# Mutating an antibody Fv against a transposase

The target was a transposase, or possibly one domain of it, and the site was a mostly helical surface mixing polar, charged and hydrophobic side chains.

Target sequence: MAKRRNHSADFKAKVALEALREELTLPELAKKYDVHPNQISTWKKKALANMADIFSSKQEKQKDNHEAEVKELHAKIGELTVEVDFLDRAFKCSLGSGGRR

Starting Fv: VH: EVQLVESGGGLVQPGGSLRLSCAASGFTSTFYYDHWVRQAPGKGLEWVASIFPLLGLIYYADSVKGRFTISADTSKNTAYLQMNSLRAEDTAVYYCAREVISPRVDGILYWGQGTLVTVSS VL: DIQMTQSPSSLSASVGDRVTITCRASQSIYSYLAWYQQKPGKAPKLLIYSASTLQSGVPSRFSGSRSGTDFTLTISSLQPEDFATYYCQQDLYSEVLTFGQGTKVEIK

Predicted complex (target, then binder):
Amino acid sequence: MAKRRNHSADFKAKVALEALREELTLPELAKKYDVHPNQISTWKKKALANMADIFSSKQEKQKDNHEAEVKELHAKIGELTVEVDFLDRAFKCSLGSGGRR
Amino acid sequence: EVQLVESGGGLVQPGGSLRLSCAASGFTSTFYYDHWVRQAPGKGLEWVASIFPLLGLIYYADSVKGRFTISADTSKNTAYLQMNSLRAEDTAVYYCAREVISPRVDGILYWGQGTLVTVSS
Amino acid sequence: DIQMTQSPSSLSASVGDRVTITCRASQSIYSYLAWYQQKPGKAPKLLIYSASTLQSGVPSRFSGSRSGTDFTLTISSLQPEDFATYYCQQDLYSEVLTFGQGTKVEIK
Repeated sequence: MAKRRNHSADFKAKVALEALREELTLPELAKKYDVHPNQISTWKKKALANMADIFSSKQEKQKDNHEAEVKELHAKIGELTVEVDFLDRAFKCSLGSGGRR
Repeated sequence: EVQLVESGGGLVQPGGSLRLSCAASGFTSTFYYDHWVRQAPGKGLEWVASIFPLLGLIYYADSVKGRFTISADTSKNTAYLQMNSLRAEDTAVYYCAREVISPRVDGILYWGQGTLVTVSS
Repeated sequence: DIQMTQSPSSLSASVGDRVTITCRASQSIYSYLAWYQQKPGKAPKLLIYSASTLQSGVPSRFSGSRSGTDFTLTISSLQPEDFATYYCQQDLYSEVLTFGQGTKVEIK
């Protein structure tokens, strides 16, 4: 059952911290705060992931961001290359043997 | 270069015990889960247990709860699975796997090659 | 408990075919789903995380998508080295890891 559409950053942080202490289970926390366990899990994961990153140096963060951006660009280039190759093969099959544009 | 190496598998009788080790090398992050995942012959992947040593978080599959104990020695960068009261259905290849927590990568990226546990008379 | 149901359990396809594997979660897991490839005698290998993000070093012929609780792994042009078993795994709840039953892809 959805009860709230928006939760404040402070509220999410509070609930995420309590989830990490493991004094209550996710279902118990969900009941206590009237929040779906799925949402609590996302807040917990986000808090942990960013906690590991929060003390990275400026240069380490810039390198990590650049590497992530480069990986994303390479994945998109590779995806487009495969799509072009697929379409080229399909075009050649469609035209039959010896077909030319 | 990062590496996970399992050891401690072997042949054991029903009701017996084994202790598996997962030695990790080359990792620098303390934000991680170590998982044990097993695969019975010809079957799919089955999660067994997890530990987050930094926070002391431990989770077990229902099928092993009360019989298996996961632990870690962070000074040796090694996770352990103590398996007691073994049954024939525990026969499997046991993988250790490391999930490093990061905003850049999600999922279980690192896996060992597995160690075979056979439970039979 | 979240159940992950994969389909099909196995399939045969020719090199160059477009292959699609489906995984359904029994409840919403948002985009917290990973795909793994496992070749015989080897450990699983992470292919895709967060439903659609390709892991570094994975060929771009692999892609993932989500529609509600239905997740799809697509191989746009099947290669001989793609003969393997594929598993989905919910990645939302750290307290319980849940894998699908697997899909065996056989190259004809």

Every structure and effect below came from computational prediction, and none was confirmed by experiment. H: and L: mark the antibody's heavy and light chains, each numbered sequentially, while target residues have no prefix. Each round mutated the template, meaning the best design so far.

## Round 1: H:Y59N, L:Y30H, L:Y32L, L:Y93D

Four tyrosines were replaced. H:Y59 had hydrogen-bonded to E22, L:Y30 touched N38 and T42, L:Y32 touched T42 and K45, and L:Y93 covered L26, P37, N38 and S41. Predicted binding was far weaker. No reliable pose emerged, perhaps because so much aromatic packing disappeared at once.

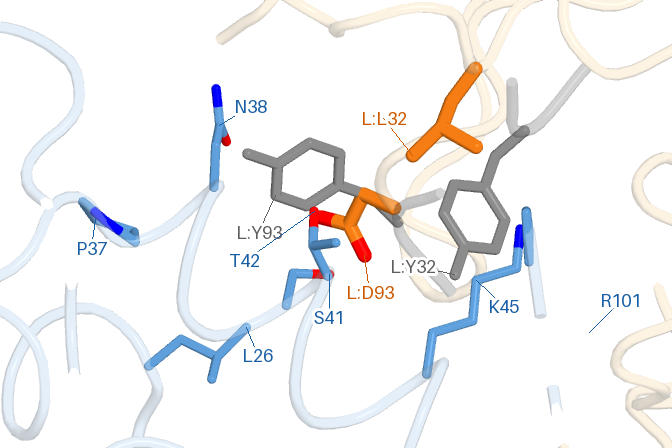
L:Y93D and L:Y32L near L26, N38, T42 and K45, with old side chains gray, new ones orange and target residues blue. Only one of the repeated predictions is pictured each time, with dashes for its possible hydrogen bonds; the description keeps to bonds found in a majority of the models.

## Round 2: L:Y32E

Glutamate replaced the ring lying against T42 and K45. The model judged this variant less likely to bind. A salt bridge to K45 formed, but in this template it apparently did not repay the lost packing.

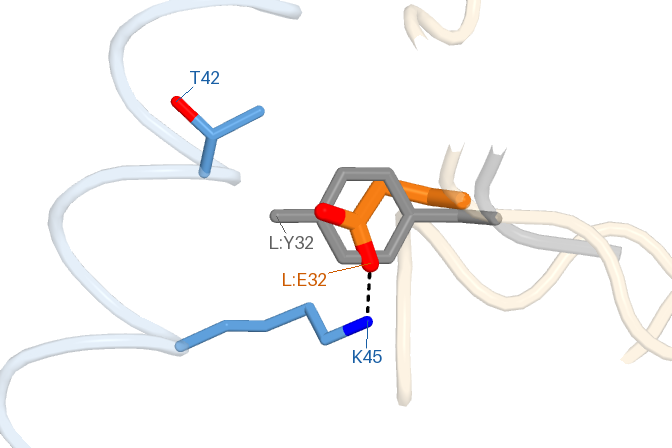
L:Y32E beside T42 and K45.

## Round 3: L:Y30F

The tyrosine resting on N38 and T42 lost its hydroxyl. Predicted binding became stronger, making this the template. Phenylalanine kept both contacts as the pose shifted, suggesting that the ring was the useful part, although the contacts did not explain the gain.

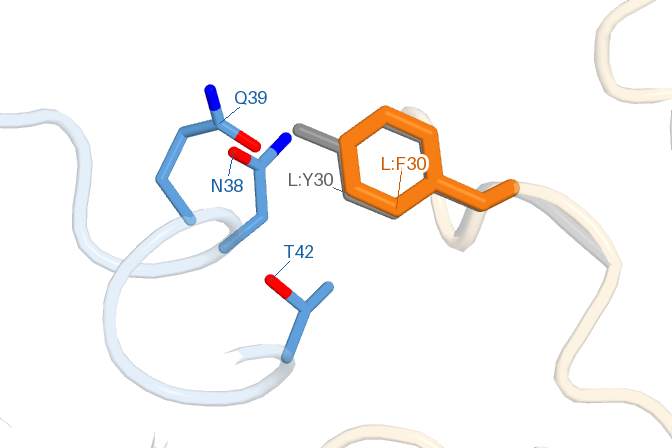
L:Y30F near N38, Q39 and T42, with the old binder overlaid on the new pose.

## Round 4: H:E99Q, H:D106S, L:S28D, L:Y32E

Three mutations surrounded K45, which H:E99 had grazed, H:D106 had salt-bridged, and L:Y32 had contacted along with T42. L:S28 lay beside N38. The combination was more likely to bind, by the model, and became the template.

L:E32 now bridged to K45, H:S106 hydrogen-bonded to it, and H:Q99 made no lasting contact. L:D28 bonded to N38 through its backbone. Since L:Y32E alone had hurt, removing nearby acids may have let it pair with K45 with less repulsion, though no single mutation could be credited.

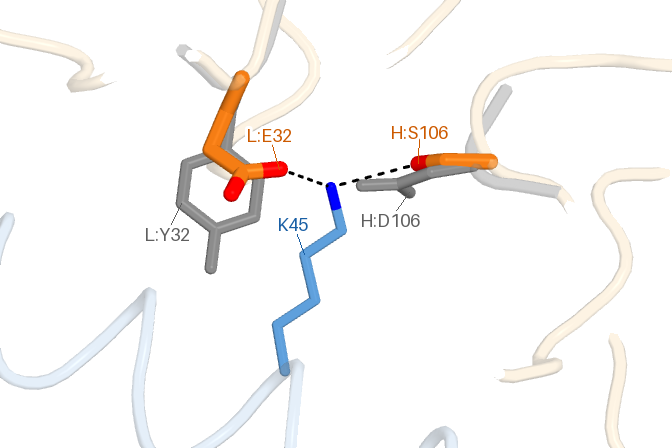
L:Y32E and H:D106S around K45, with the old binder overlaid on the new pose.

## Round 5: H:Y33K, H:F52Y, L:Y93F

H:Y33 had brushed L48 and H:F52 had rested against it, while L:Y93 hydrogen-bonded to N38 and the P37 backbone. Predicted binding weakened. H:Y52 still reached L48, but H:K33 found no steady partner. L:F93 kept its packing without either hydrogen bond, so this hydroxyl may have mattered.

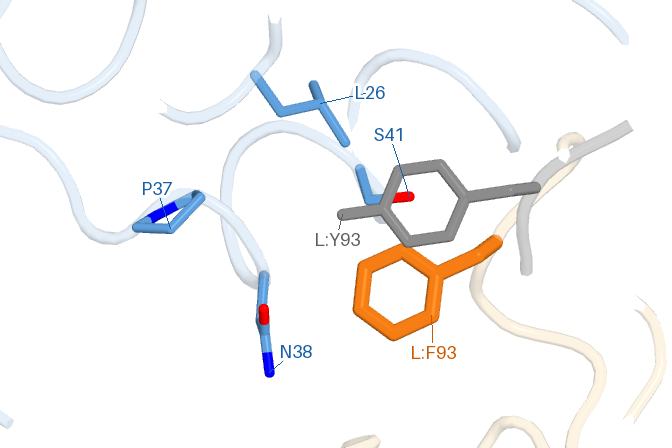
L:Y93F among L26, P37, N38 and S41.

## Round 6: H:R104H, L:F30L, L:L92N

H:R104 had formed a salt bridge with D53. L:F30 covered N38, Q39 and T42, and L:L92 covered N38, S41 and T42. By the model, binding became far less likely. H:H104 hydrogen-bonded to D53, but L:L30 reached only T42 and L:N92 hardly met the target. Lost light-chain packing was the likely cost.

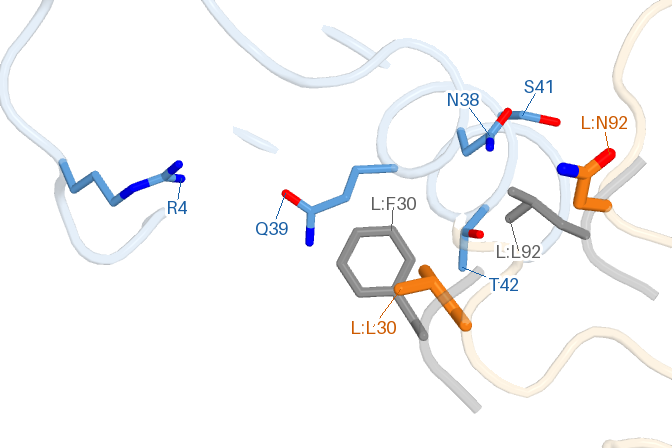
L:L92N and L:F30L near N38, Q39, S41 and T42.

## Round 7: H:F31G, H:L57F, L:S56D

H:F31 had lain across L48, M51 and A52, H:L57 touched E22, and L:S56 skimmed K71. The result was weaker predicted binding. H:F57 added contact with L20, but neither H:G31 nor L:D56 held the target. Uncovering the hydrophobic patch probably outweighed the addition.

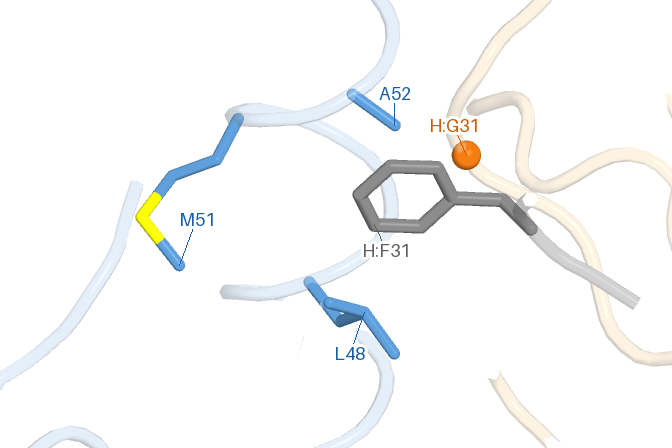
H:F31G beside L48, M51 and A52.

## Round 8: H:P103N, L:E32D, L:L92N, L:Y93Q

H:P103 had touched N50 and D53, L:E32 had paired with K45, and L:L92 and L:Y93 had packed around N38 and S41. Predicted binding fell sharply. Both asparagines made new hydrogen bonds, but the shorter L:D32 traded K45 for T42, and L:Q93 kept only glancing contact. The added polar bonds apparently could not replace a salt bridge and close packing.

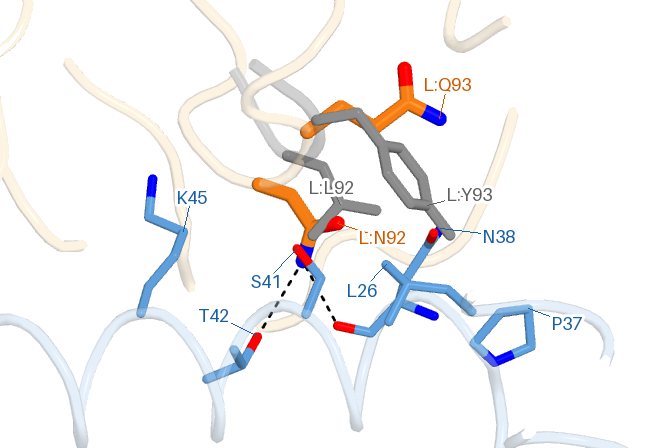
L:L92N and L:Y93Q near L26, N38, S41 and T42.

## Round 9: H:F31L, H:Y33R, H:S106D, L:Y93K

H:F31 and, marginally, H:Y33 had met L48. H:S106 bonded to K45, and L:Y93 spanned L26, N38 and S41. This variant was far less likely to bind, by the model, which could not place it reliably. Losing two well-packed rings and adding positive charges against a lysine-bearing surface were both plausible causes.

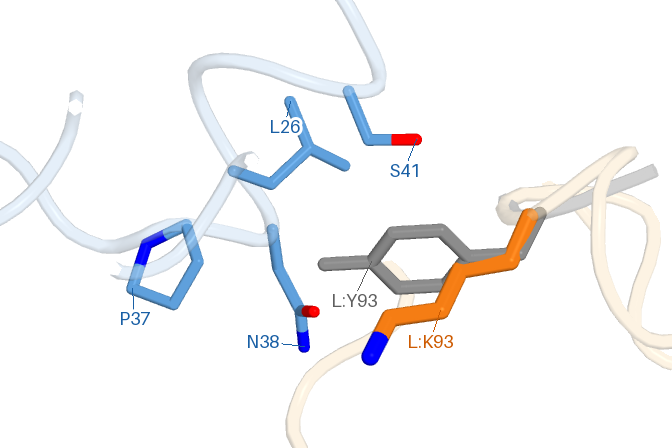
L:Y93K with L26, P37, N38 and S41.

## Round 10: L:E32R

Arginine replaced the glutamate paired with K45. Predicted binding was much weaker, with no dependable pose. The charge reversal probably turned attraction to K45 into repulsion, and it also added bulk.

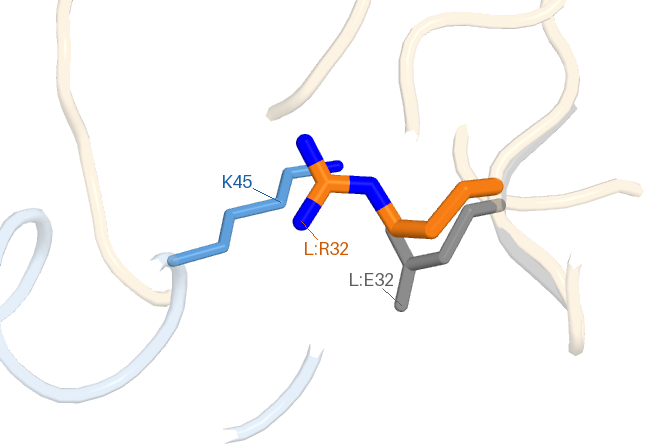
L:E32R beside K45, with the variant overlaid on the template's pose.

## Round 11: H:V105A, H:S106P, L:F30Y

H:V105 had lacked a steady partner, H:S106 had bonded to K45, and L:F30 had covered N38, Q39 and T42. The model predicted weaker binding. H:A105 remained out of contact, proline lost the K45 bond, and L:Y30 packed as phenylalanine had. Either the missing bond or the restored hydroxyl could have contributed.

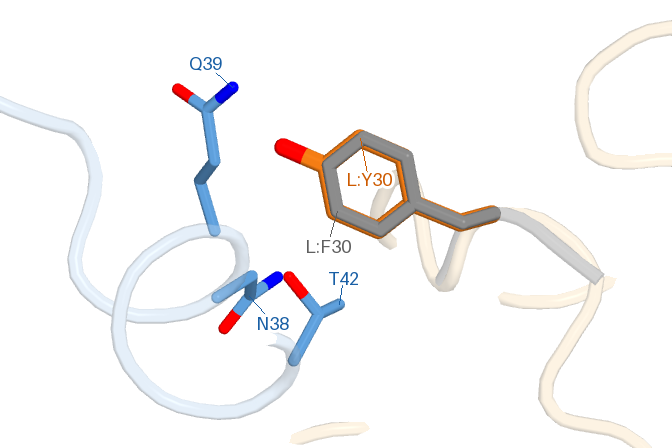
L:F30Y near N38, Q39 and T42, with the old binder overlaid on the new pose.

## Round 12: H:L57K, H:Y59D, L:D28N

H:L57 had leaned on E22, H:Y59 had only grazed it, and the L:D28 backbone had bonded to N38. Predicted binding strengthened, and all three mutations entered the template. H:K57 and L:N28 kept the earlier contacts, while H:D59 made no steady one. Lysine may have suited the acidic E22, but no salt bridge appeared and the contacts left the gain unexplained.

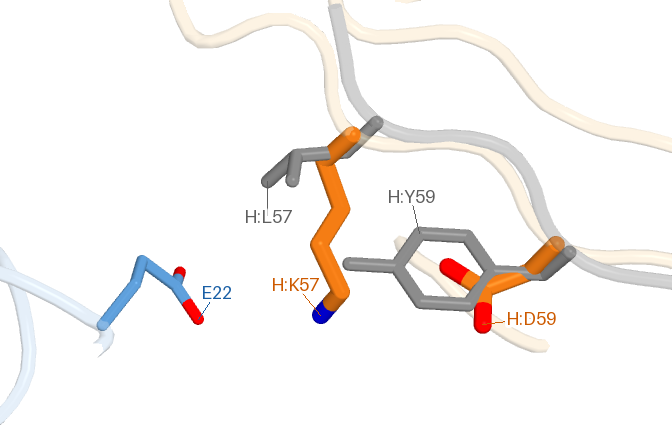
H:L57K and H:Y59D near E22.

## Round 13: H:I101Y

Tyrosine replaced the isoleucine nestled against L48 and A49. Binding became less likely, by the model. The ring kept only L48, the pose moved, and H:S106 lost its bond to K45, suggesting that tyrosine was too bulky here.

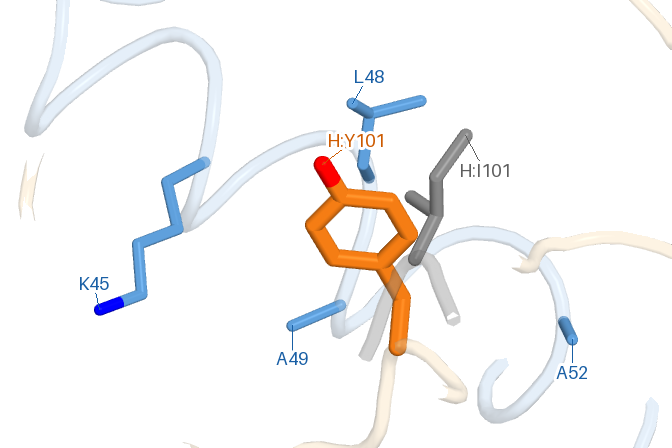
H:I101Y among K45, L48, A49 and A52.

## Round 14: H:R104H

In this template, the arginine had bridged to both D53 and D64. With histidine, predicted binding was essentially unchanged, and the template was retained. H:H104 lay against D53 and hydrogen-bonded to it, so the salt bridges seemed replaceable. This also pointed to the light-chain mutations as the trouble in round 6.

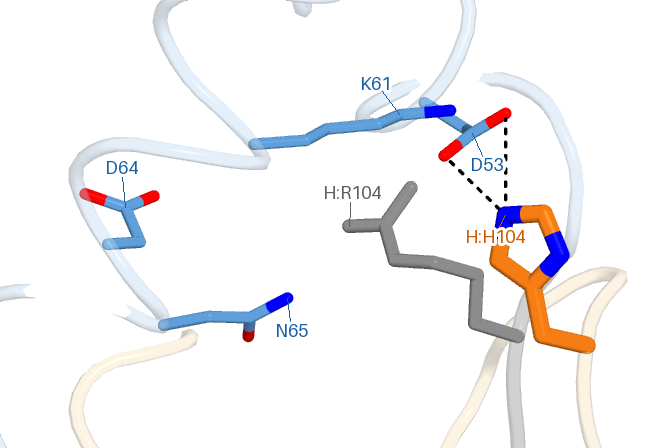
H:R104H near D53, K61, D64 and N65.

## Round 15: H:P103I, L:F30S, L:L92N, L:Y93H

H:P103 had touched D53, while the three light-chain residues had enclosed the stretch from N38 to T42. Far weaker predicted binding followed. H:I103 gained A49 and N50, but L:S30 lost contact, and L:N92 and L:H93 packed only against N38. Smaller polar side chains again seemed to cover this helix poorly.

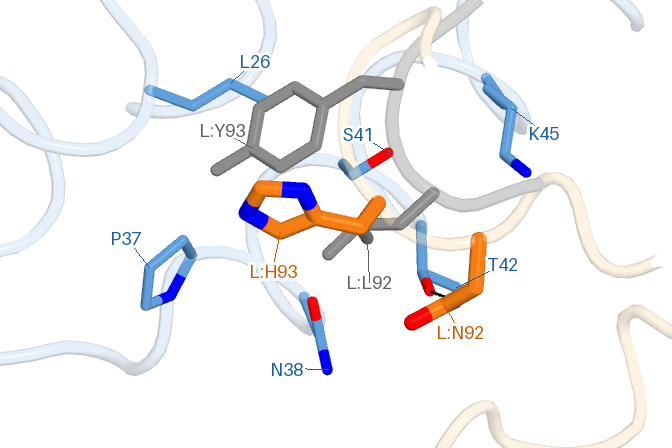
L:L92N and L:Y93H near L26, N38, S41 and T42.

## Round 16: H:F31Y, H:I101L, H:P103H

H:F31 had contacted L48 and A52, H:I101 had met L48 and A49, and H:P103 had touched D53. The model rated binding far less likely and gave no trustworthy pose. Altered side-chain shapes near L48 or the loss of proline's rigidity might have been responsible.

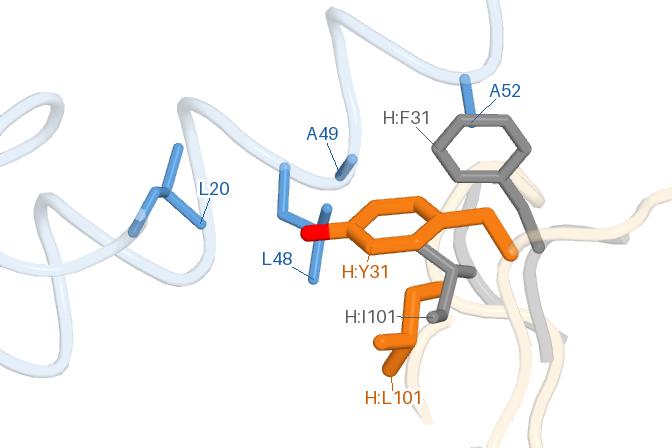
H:F31Y and H:I101L near L48, A49 and A52, with the variant overlaid on the template's pose.

## Round 17: L:L92Y

Tyrosine replaced the leucine seated against N38, S41 and T42. Predicted binding dropped steeply, leaving no reliable pose. The larger, rigid ring probably did not fit where leucine had.

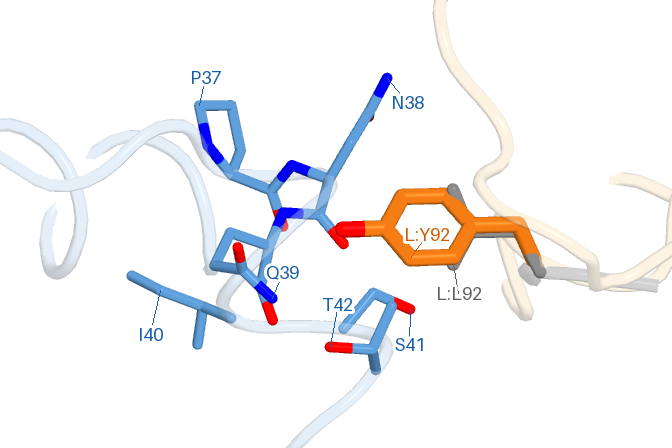
L:L92Y near N38, S41 and T42, with the variant overlaid on the template's pose.

## The resulting design

The template from round 12 was the best overall, carrying H:L57K, H:Y59D, H:E99Q, H:D106S, L:S28N, L:Y30F and L:Y32E. Its predicted binding was far stronger than that of the starting Fv, with moderate confidence in the modelled interface.

Final Fv: VH: EVQLVESGGGLVQPGGSLRLSCAASGFTSTFYYDHWVRQAPGKGLEWVASIFPLLGKIDYADSVKGRFTISADTSKNTAYLQMNSLRAEDTAVYYCARQVISPRVSGILYWGQGTLVTVSS VL: DIQMTQSPSSLSASVGDRVTITCRASQNIFSELAWYQQKPGKAPKLLIYSASTLQSGVPSRFSGSRSGTDFTLTISSLQPEDFATYYCQQDLYSEVLTFGQGTKVEIK

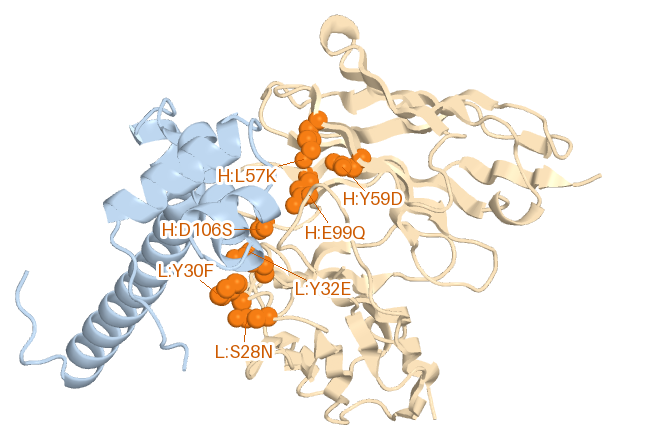
The final complex, with the target pale blue, the binder pale orange and side chains that differ from the start as orange spheres.

## What this target wants from a binder

The predictions favored close packing over the helix from N38 to T42, despite its polar surface: phenylalanine at L:30, leucine at L:92 and a hydrogen-bonding tyrosine at L:93. The target's lysines were met by acids, with L:E32 and L:D91 at K45 and L:E95 at K44. Glutamate at L:32 was favored only in a combination that also made H:99 and H:106 neutral.

Around L48, the model preferred the hydrophobic set of H:F31, H:F52 and H:I101. It accepted arginine or histidine at H:104, while support for H:K57 beside E22 came only from a combined change.

The clearest things to avoid, by the model, were arginine at L:32 and tyrosine at L:92 or H:101. Combinations that swapped the light chain's packing residues for smaller polar ones were also disfavored, even when they added hydrogen bonds.